Engineer: The target is a DUF1934 domain-containing protein from Caryophanon, possibly a single domain of it. The site is mostly β-strand, with greasy and aromatic side chains set among glutamates and arginines. How does a nanobody cover the greasy parts without burying a charge unpaired?

The target sequence: MSNDLGASVNVRLVSTIDYTAGETERIEMWLDGQIVEKNNVKYLRYTEEHESRTITTTIKLAGQQSFIMRKGAVNMRLPLNITQRETGHYNSEAGSIPLWVDTHRLQYTYDNKSQFDVQYDLYVGGQQTGTYTLNLTFTEESS

The starting nanobody: QVQLVESGGGLVQPGRSLRLSCAASGYSGFIFFMAWYRQAPGKQRELVASIFLGVITNYADSVKGRFTISRDNGKNTVYLQMNSLKPEDTAVYYCNVESNAYWGQGTQVTVSS

Computed backbone of the complex, before any changes:
């Protein structure tokens, strides 16, 4: 009801990881979410549930500095910056785990077929875990 | 919807082995944190083993050297290889992904002669 201030969208999400060991993992799924705008910056927001626990994901849709953030049953933030390494975190029961994020590609195109595309390396404990990609394609819902 | 499918529990004699598995699906991101917890009757649930990003593992002292957590990078599946089982390992074992976010329904492991 009043909690939903954005335009409804269908989102095709395609994510890959190329592990340092050479294996590749790929996720493709379709999501319903909202595009929310604050101070001329657009954000994708969507919620996922399992057994009454929820995770709200927020992705800043920008081409220079962005982030992927999850809050609720999962708490994490990955800042994405094409010009410099950033520090993100993942909150576990044992505390916050710092992550280094090196972003190689970050693009947001807003048109009839809006697209968000990012590629980054993720490090934990000084060790690169792999190279990650995320591609989002948005389709406006007719209602 | 996120789904967790656990398997591999059972009744075994002391000194034998079991392998638990838990497959996760329906989540929009890569699962960074996967873990096994256990709870014996009348006791609090405790962490047994965890794996973060397929790289960093952690184990309870009571299982170090006997249990191994691993992840199948292509299937979002976490395994717990339990060797040299002892009666003290008897418990319901729960799969956990994303640090308290998602829990399996549990699988019983009973170690008895």
């Amino acid at each position: 009801m009043s909690n939903d201030l954005g335009a409804s969208v269908n989102v095709r999400l395609v994510s890959t990881i190329d592990y340092t060991a050479g294996e590749t993992e790929r996720i493709e799924m379709w999501l319903d979410g909202q595009i929310v705008e604050k101070n001329n910056v657009k954000y994708l927001r969507y919620t996922e549930e399992h057994e009454s626990r929820t995770i709200t994901t927020t992705i800043k849709l920008a081409g220079q500095q962005s982030f992927i953030m999850r809050k609720g049953a999962v708490n994490m933030r990955l800042p994405l910056n094409i010009t410099q390494r950033e520090t993100g975190h993942y909150n576990s029961e044992a505390g916050s785990i710092p992550l280094w994020v090196d972003t190689h590609r970050l693009q947001y195109t807003y048109d009839n077929k809006s697209q968000f595309d990012v590629q980054y390396d993720l490090y934990v404990g000084g060790q690169q875990t792999g190279t990650y990609t995320l591609n989002l394609t948005f389709t406006e819902e007719s209602s | 919807q996120v789904q967790l499918v656990e398997s591999g529990g059972g009744l075994v004699q002391p000194g034998r082995s079991l392998r638990l598995s838990c497959a996760a699906s329906g989540y929009s991101g890569f699962i960074f944190f996967m873990a096994w917890y256990r709870q014996a009757p009348g006791k609090q649930r405790e962490l047994v083993a965890s794996i973060f990003l397929g790289v960093i593992t952690n184990y309870a002292d009571s299982v170090k050297g006997r249990f191994t957590i691993s992840r199948d990078n292509g299937k979002n599946t976490v395994y717990l290889q339990m060797n040299s089982l002892k009666p003290e390992d008897t418990a319901v074992y729960y799969c956990n992904v994303e640090s308290n976010a998602y829990w399996g329904q549990g699988t019983q492991v009973t170690v008895s002669s």

Analyst: That depends on where each side chain lands. All structures and effects on binding here are a model's predictions, plausible but unmeasured. Numbering runs sequentially along each chain, not by an antibody scheme. At the start, the binder's CDR1 lies across target I17, E48 and M76, CDR2 covers target L99 and V124, and CDR3 runs between target H50 and E93.

Engineer: With that design as the incumbent, what does S28T+F30I do in CDR1?

Analyst: It ranks about the same. Threonine keeps serine's hydrogen bond to target E48 but loses the one to Y46. Binder F30 spreads over the target from S15 to Y132, whereas isoleucine touches only I17, so that broad aromatic contact appears dispensable.

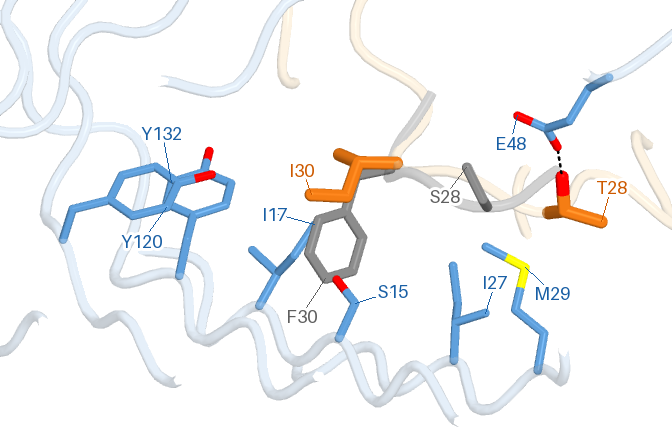
S28T+F30I near target I17, M29 and E48, with old side chains gray, new ones orange and target residues blue. The close-ups each come from a single predicted structure, whose polar contacts are dashed; only those that persist from model to model count as bonds in the text.

Engineer: And S28L+V55W, in CDR1 and CDR2?

Analyst: Predicted binding is far weaker, with no reliable placement of the binder. Leucine cannot make serine's side-chain hydrogen bonds, and tryptophan replaces a valine that only grazes target Q127 and T129. Its bulk may not fit there, but either edit could be responsible.

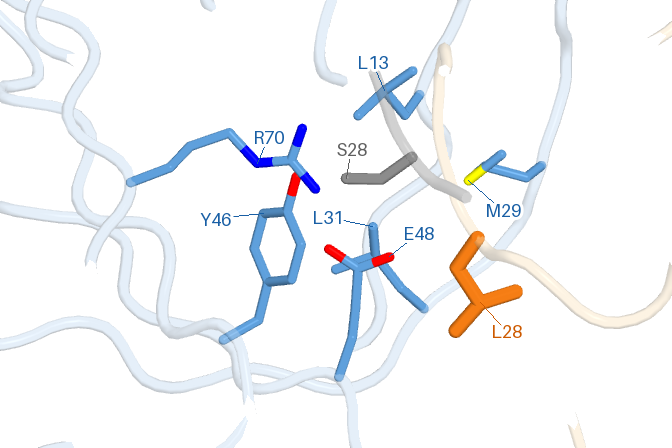
S28L near target M29, Y46 and E48.

Engineer: What about S28F+F33Y, both in CDR1?

Analyst: The ranking hardly moves. Phenylalanine trades serine's side-chain hydrogen bonds for contact with target Y46 and E48, while the backbone bond to E48 survives. Y33 meets target Y90 as F33 does. Binder position 28 apparently needs neither a hydroxyl nor a small residue.

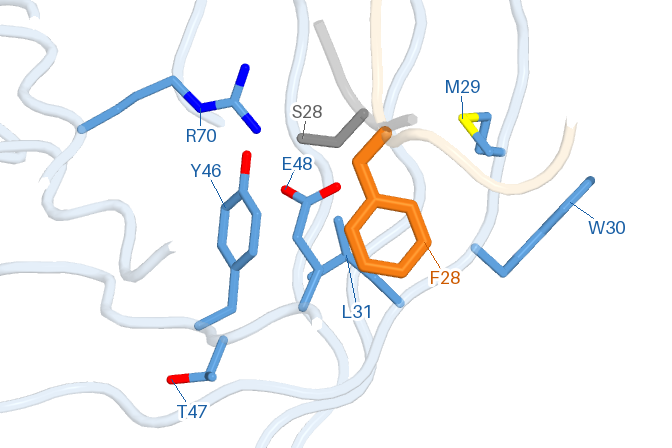
S28F near target L31, Y46 and E48.

Engineer: Next is F52G+S99A, in CDR2 and CDR3.

Analyst: This variant ranks far worse, and its pose is uncertain. In the incumbent, F52 fills a hydrophobic patch of target Y90, I97, L99 and V124, and S99 hydrogen-bonds to the backbone of target E93. Stripping away the ring is the likelier cost, though it is not isolated.

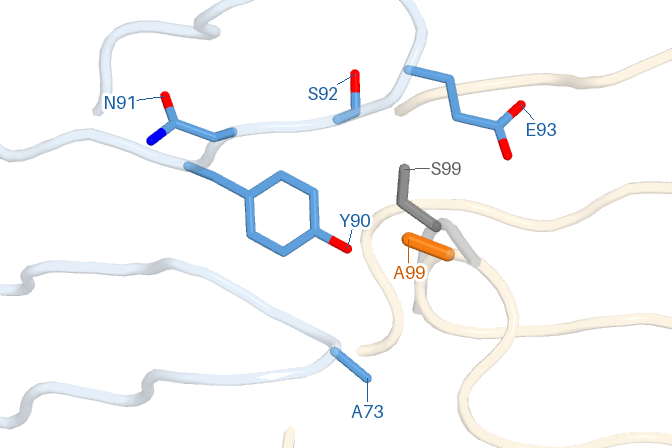
S99A near target Y90, S92 and E93.

Engineer: How does F32M+E98V fare, in CDR1 and CDR3?

Analyst: It is expected to hurt badly, and no dependable complex emerges. Binder F32 sits against target M76, Y90 and L122, while E98 hydrogen-bonds to that same Y90. Methionine lacks the flat ring and valine cannot accept the bond, so both changes may unsettle this region.

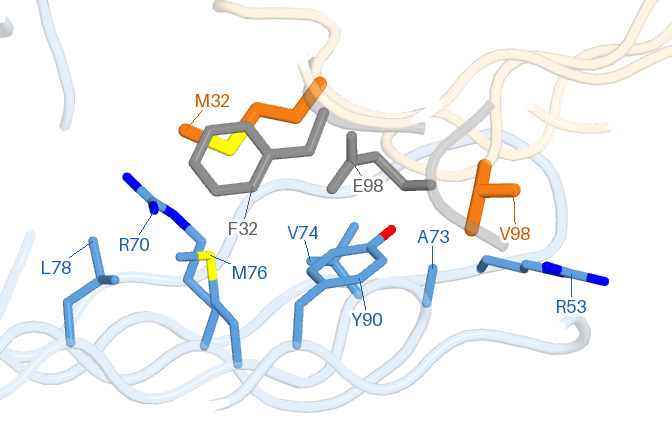
F32M+E98V near target V74, M76 and Y90.

Engineer: And Y27D+E98S, in the same loops?

Analyst: Again predicted binding is far weaker, without a trustworthy pose. Binder Y27 lies against target E48 and I55 and hydrogen-bonds to R70; aspartate would put negative charge near E48. Serine at 98 is polar but probably too short to reach target Y90.

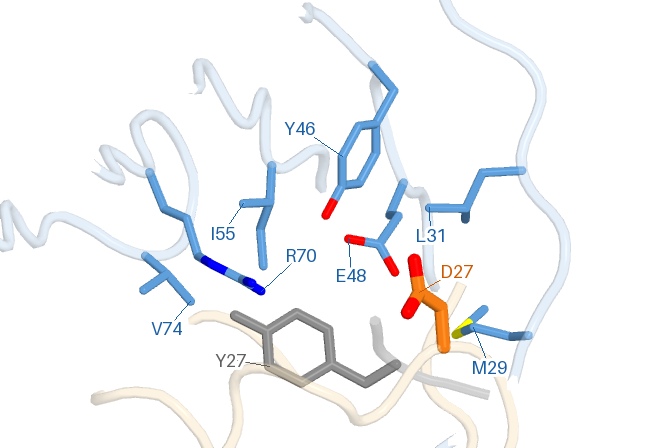
Y27D near target E48, I55 and R70, with the variant laid onto the earlier pose.

Engineer: What happens with I56L+S99E, in CDR2 and CDR3?

Analyst: The ranking is essentially unchanged. Leucine touches target V124 just as isoleucine does. Glutamate preserves the hydrogen bond to target E93's backbone but brings a like charge close to its side chain, which seems tolerable on this loop.

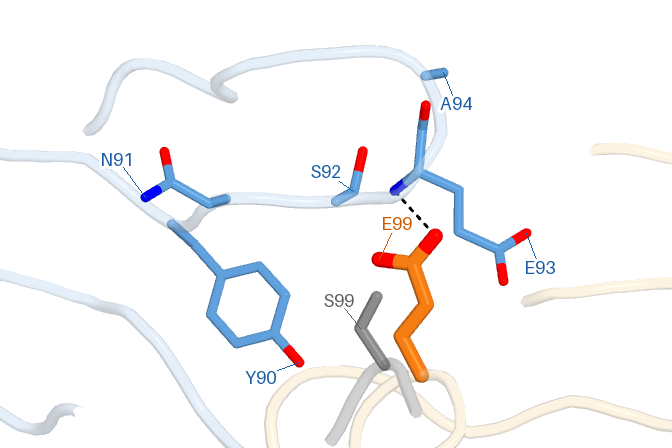
S99E near target S92 and E93.

Engineer: What of Y27S+E98V?

Analyst: It ranks far worse, and the binder finds no convincing position. Serine removes the ring beside target E48 and I55, and valine removes the acceptor for target Y90. Loss of binder E98 recurs in these failures, which makes it a suspect, although it always changes with a partner.

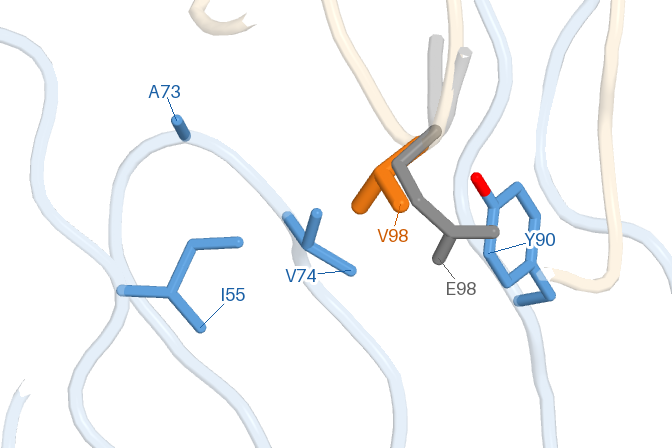
E98V near target V74 and Y90, with the variant laid onto the earlier pose.

Engineer: And L53H+E98D, in CDR2 and CDR3?

Analyst: That is predicted to weaken binding. Histidine gives up leucine's contact with target V124 and gains a hydrogen bond to Y132. Aspartate keeps the charge but, one carbon shorter, loses target Y90, and binder S99 loses its bond to target E93. Reach may matter at 98, beyond charge alone.

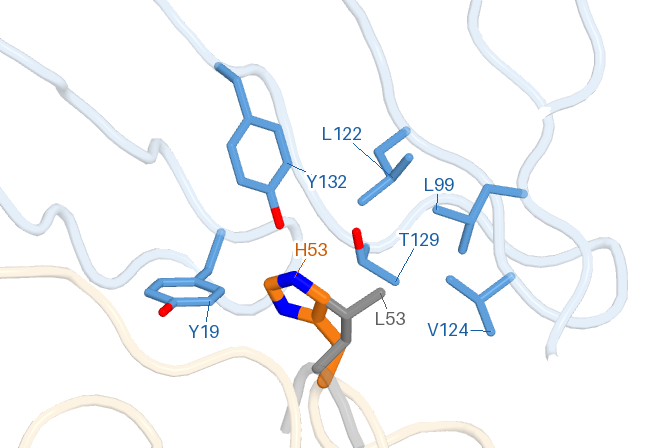
L53H near target V124, T129 and Y132.

Engineer: How about Y27Q+S99L?

Analyst: It ranks level with the incumbent. Glutamine leaves target E48, I55 and R70 for target I27, while binder F30 picks up target I68 and R70. Leucine stays against target Y90 and S92 without serine's hydrogen bond. Both original side chains thus look replaceable, strengthening the suspicion on binder E98 and F52 in the earlier failures.

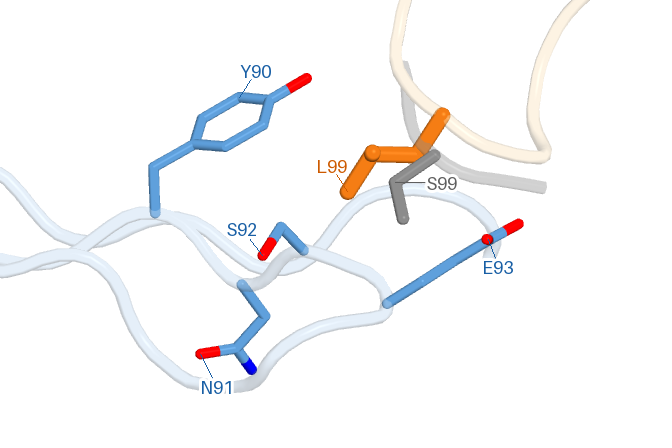
S99L near target Y90 and S92.

Engineer: What does L53T+V55I do in CDR2?

Analyst: Predicted binding stays about the same. Threonine retains target T129 but loses V124, while isoleucine settles more firmly against target Q127 and T129, perhaps compensating. Binder E98's hydrogen bond to target Y90 also disappears, so that bond alone cannot explain the glutamate's apparent importance.

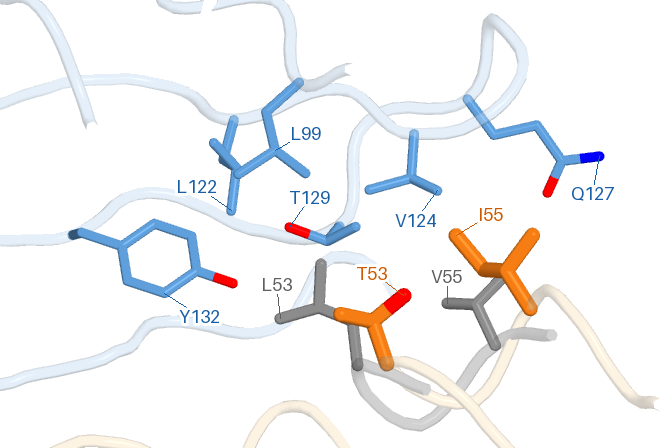
L53T+V55I near target V124, Q127 and T129.

Engineer: Next, S28K+Y102L, in CDR1 and CDR3.

Analyst: This ranks better and becomes the incumbent. Lysine abandons serine's hydrogen bonds and only brushes target I27 and M29. Leucine loses tyrosine's hold on target H50 and I55, and binder Y27 switches its hydrogen bond from target R70 to R53. These contacts do not explain the gain. A positive charge might suit the acidic surroundings, but no salt bridge appears.

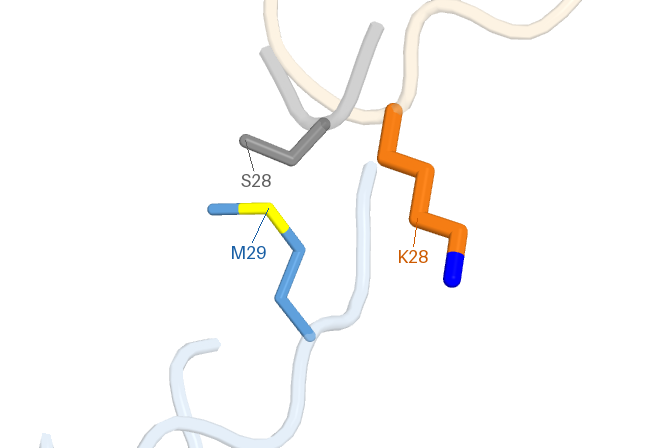
S28K near target M29, with the old binder laid onto the new pose.

Engineer: On that new incumbent, what about F33Y+L53D?

Analyst: It is expected to hurt. Tyrosine keeps target Y90 and S92 and adds I97, while aspartate hydrogen-bonds to target T129 and Y132, where leucine makes nonpolar contact. Since F33Y is tolerated in an earlier pair, aspartate is the likelier cause: its bonds may not repay the cost of taking a charge out of water.

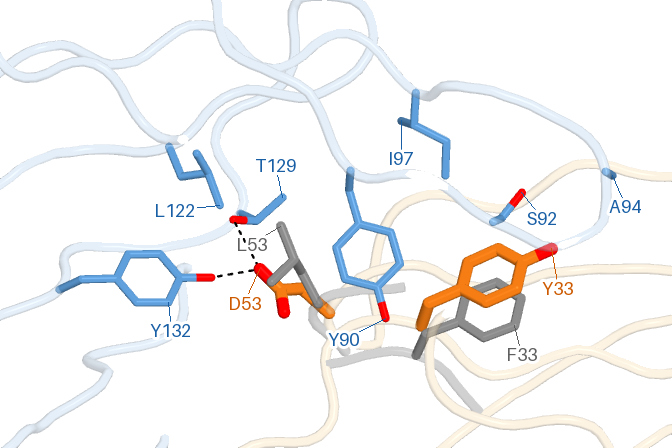
F33Y+L53D near target Y90, I97, T129 and Y132.

Engineer: And F30I+N100P, in CDR1 and CDR3?

Analyst: The variant ranks worse. Isoleucine again touches only target I17. Proline meets target H50 but loses asparagine's hydrogen bond to E93, and binder Y27 lets go of target R53. With F30I tolerated before, proline is the more plausible problem, perhaps because it constrains the loop's backbone.

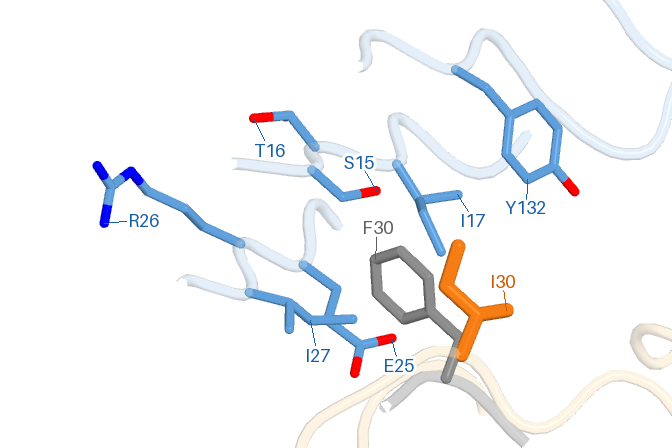
F30I near target S15, I17 and I27.

Engineer: What about A101L+L102Y, in CDR3?

Analyst: Predicted binding is stronger, so both edits carry forward. Alanine touches target R53 and A73, whereas the longer leucine reaches H50 and I55. The restored tyrosine lies against target H50 and E51 and hydrogen-bonds to H50, where L102 has no lasting contact. Binder Y27 also moves to that histidine. Enclosing it may be the benefit, though neither edit earns the credit alone.

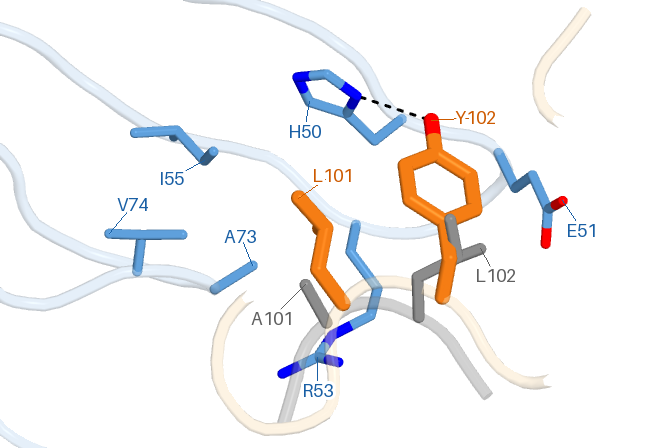
A101L+L102Y near target H50, E51 and I55.

Engineer: How does F33L+S99G compare?

Analyst: It ranks much like the incumbent. Leucine retains target Y90 but loses the ring's contact with S92. Glycine gives up target S92 and the bond to E93's backbone, only skimming Y90. Binder 33 apparently need not be aromatic, and 99 can do without a side chain.

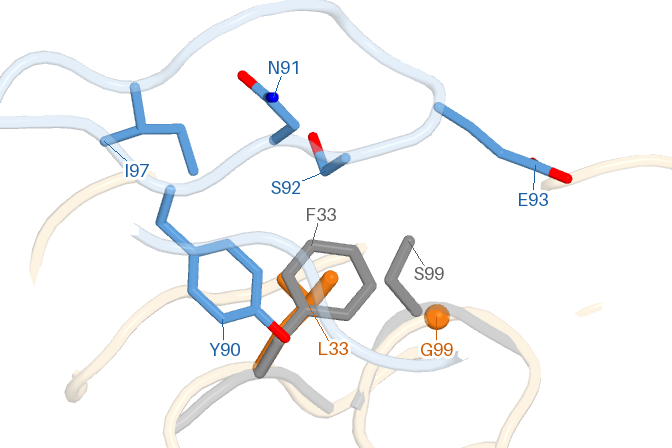
F33L+S99G near target Y90, S92 and E93.

Engineer: And Y27W+F30M, in CDR1?

Analyst: This is predicted to weaken binding sharply. Tryptophan meets target H50 as tyrosine does. Methionine keeps target I17 and I27, adds Y132 and loses S15, T16 and E25. The contacts do not account for so large a drop; given that smaller residues are tolerated at both positions, tryptophan's bulk is one possibility.

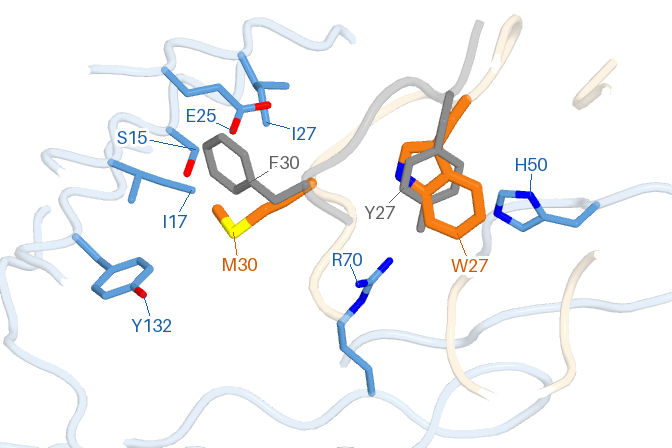
Y27W+F30M near target I17, I27 and H50.

Engineer: What does F30T+L53V do, in CDR1 and CDR2?

Analyst: It ranks better and takes over as the incumbent. Threonine reduces phenylalanine's wide footprint to target I17, while valine keeps leucine's contact with target T129 and adds Y19. Elsewhere, binder F32 regains target L122, F33 reaches target I97, and framework R45 forms a salt bridge with target E93 as Y37 loses its hydrogen bond there. The smaller pair may let the binder seat differently, but their contributions cannot be separated.

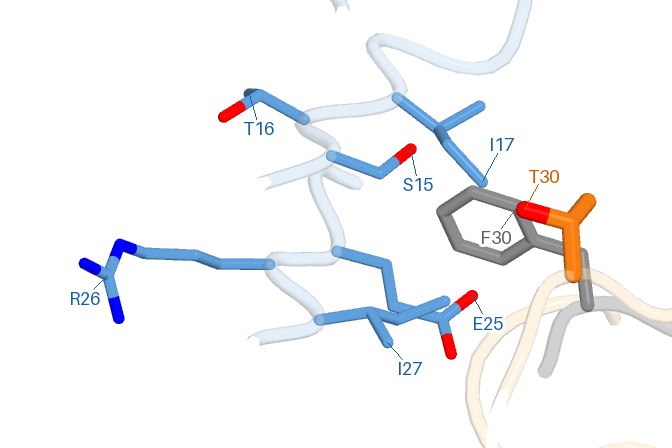
F30T near target S15, I17 and I27.

Engineer: Which design is best overall?

Analyst: That one, carrying S28K+F30T+L53V+A101L, with Y102 back as it began. It ranks far better than the start, and its interface is confidently predicted.

The final nanobody: QVQLVESGGGLVQPGRSLRLSCAASGYKGTIFFMAWYRQAPGKQRELVASIFVGVITNYADSVKGRFTISRDNGKNTVYLQMNSLKPEDTAVYYCNVESNLYWGQGTQVTVSS

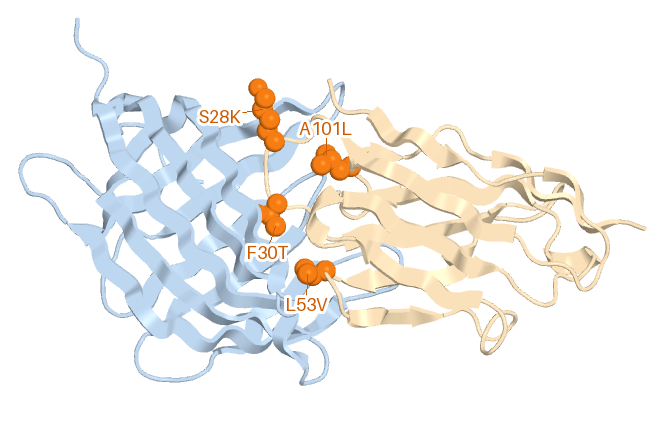
The whole final complex, with the target pale blue, the binder pale orange and side chains that differ from the start as orange spheres.

Engineer: So what does this target want from a binder?

Analyst: The predictions favor a hydrophobic core with polar partners around it, though paired edits leave each assignment an inference. Keep aromatic binder F52 over target Y90, L99, L122 and V124, and F32 against target M76, L122 and Y132. Keep binder E98, at full length, beside target Y90. Around target H50, the favored combination is binder L101 with Y102, supported by Y27.

Compact, uncharged side chains suit binder 30 and 53, with threonine facing target I17 and valine facing target Y19 and T129. Binder R45 complements target E93. Lysine at binder 28 accompanies a gain for unclear reasons, while 99 accepts varied chemistry and 33 accepts leucine or tyrosine.

The predictions argue against removing the rings at binder 32 or 52, replacing E98, or introducing tryptophan at 27 or 55, aspartate at 27 or 53, or proline at 100. They also caution against simply adding contacts: new hydrogen bonds at binder 53 accompany weaker predicted binding, while the best design touches less of the target at 28 and 30 than the start does.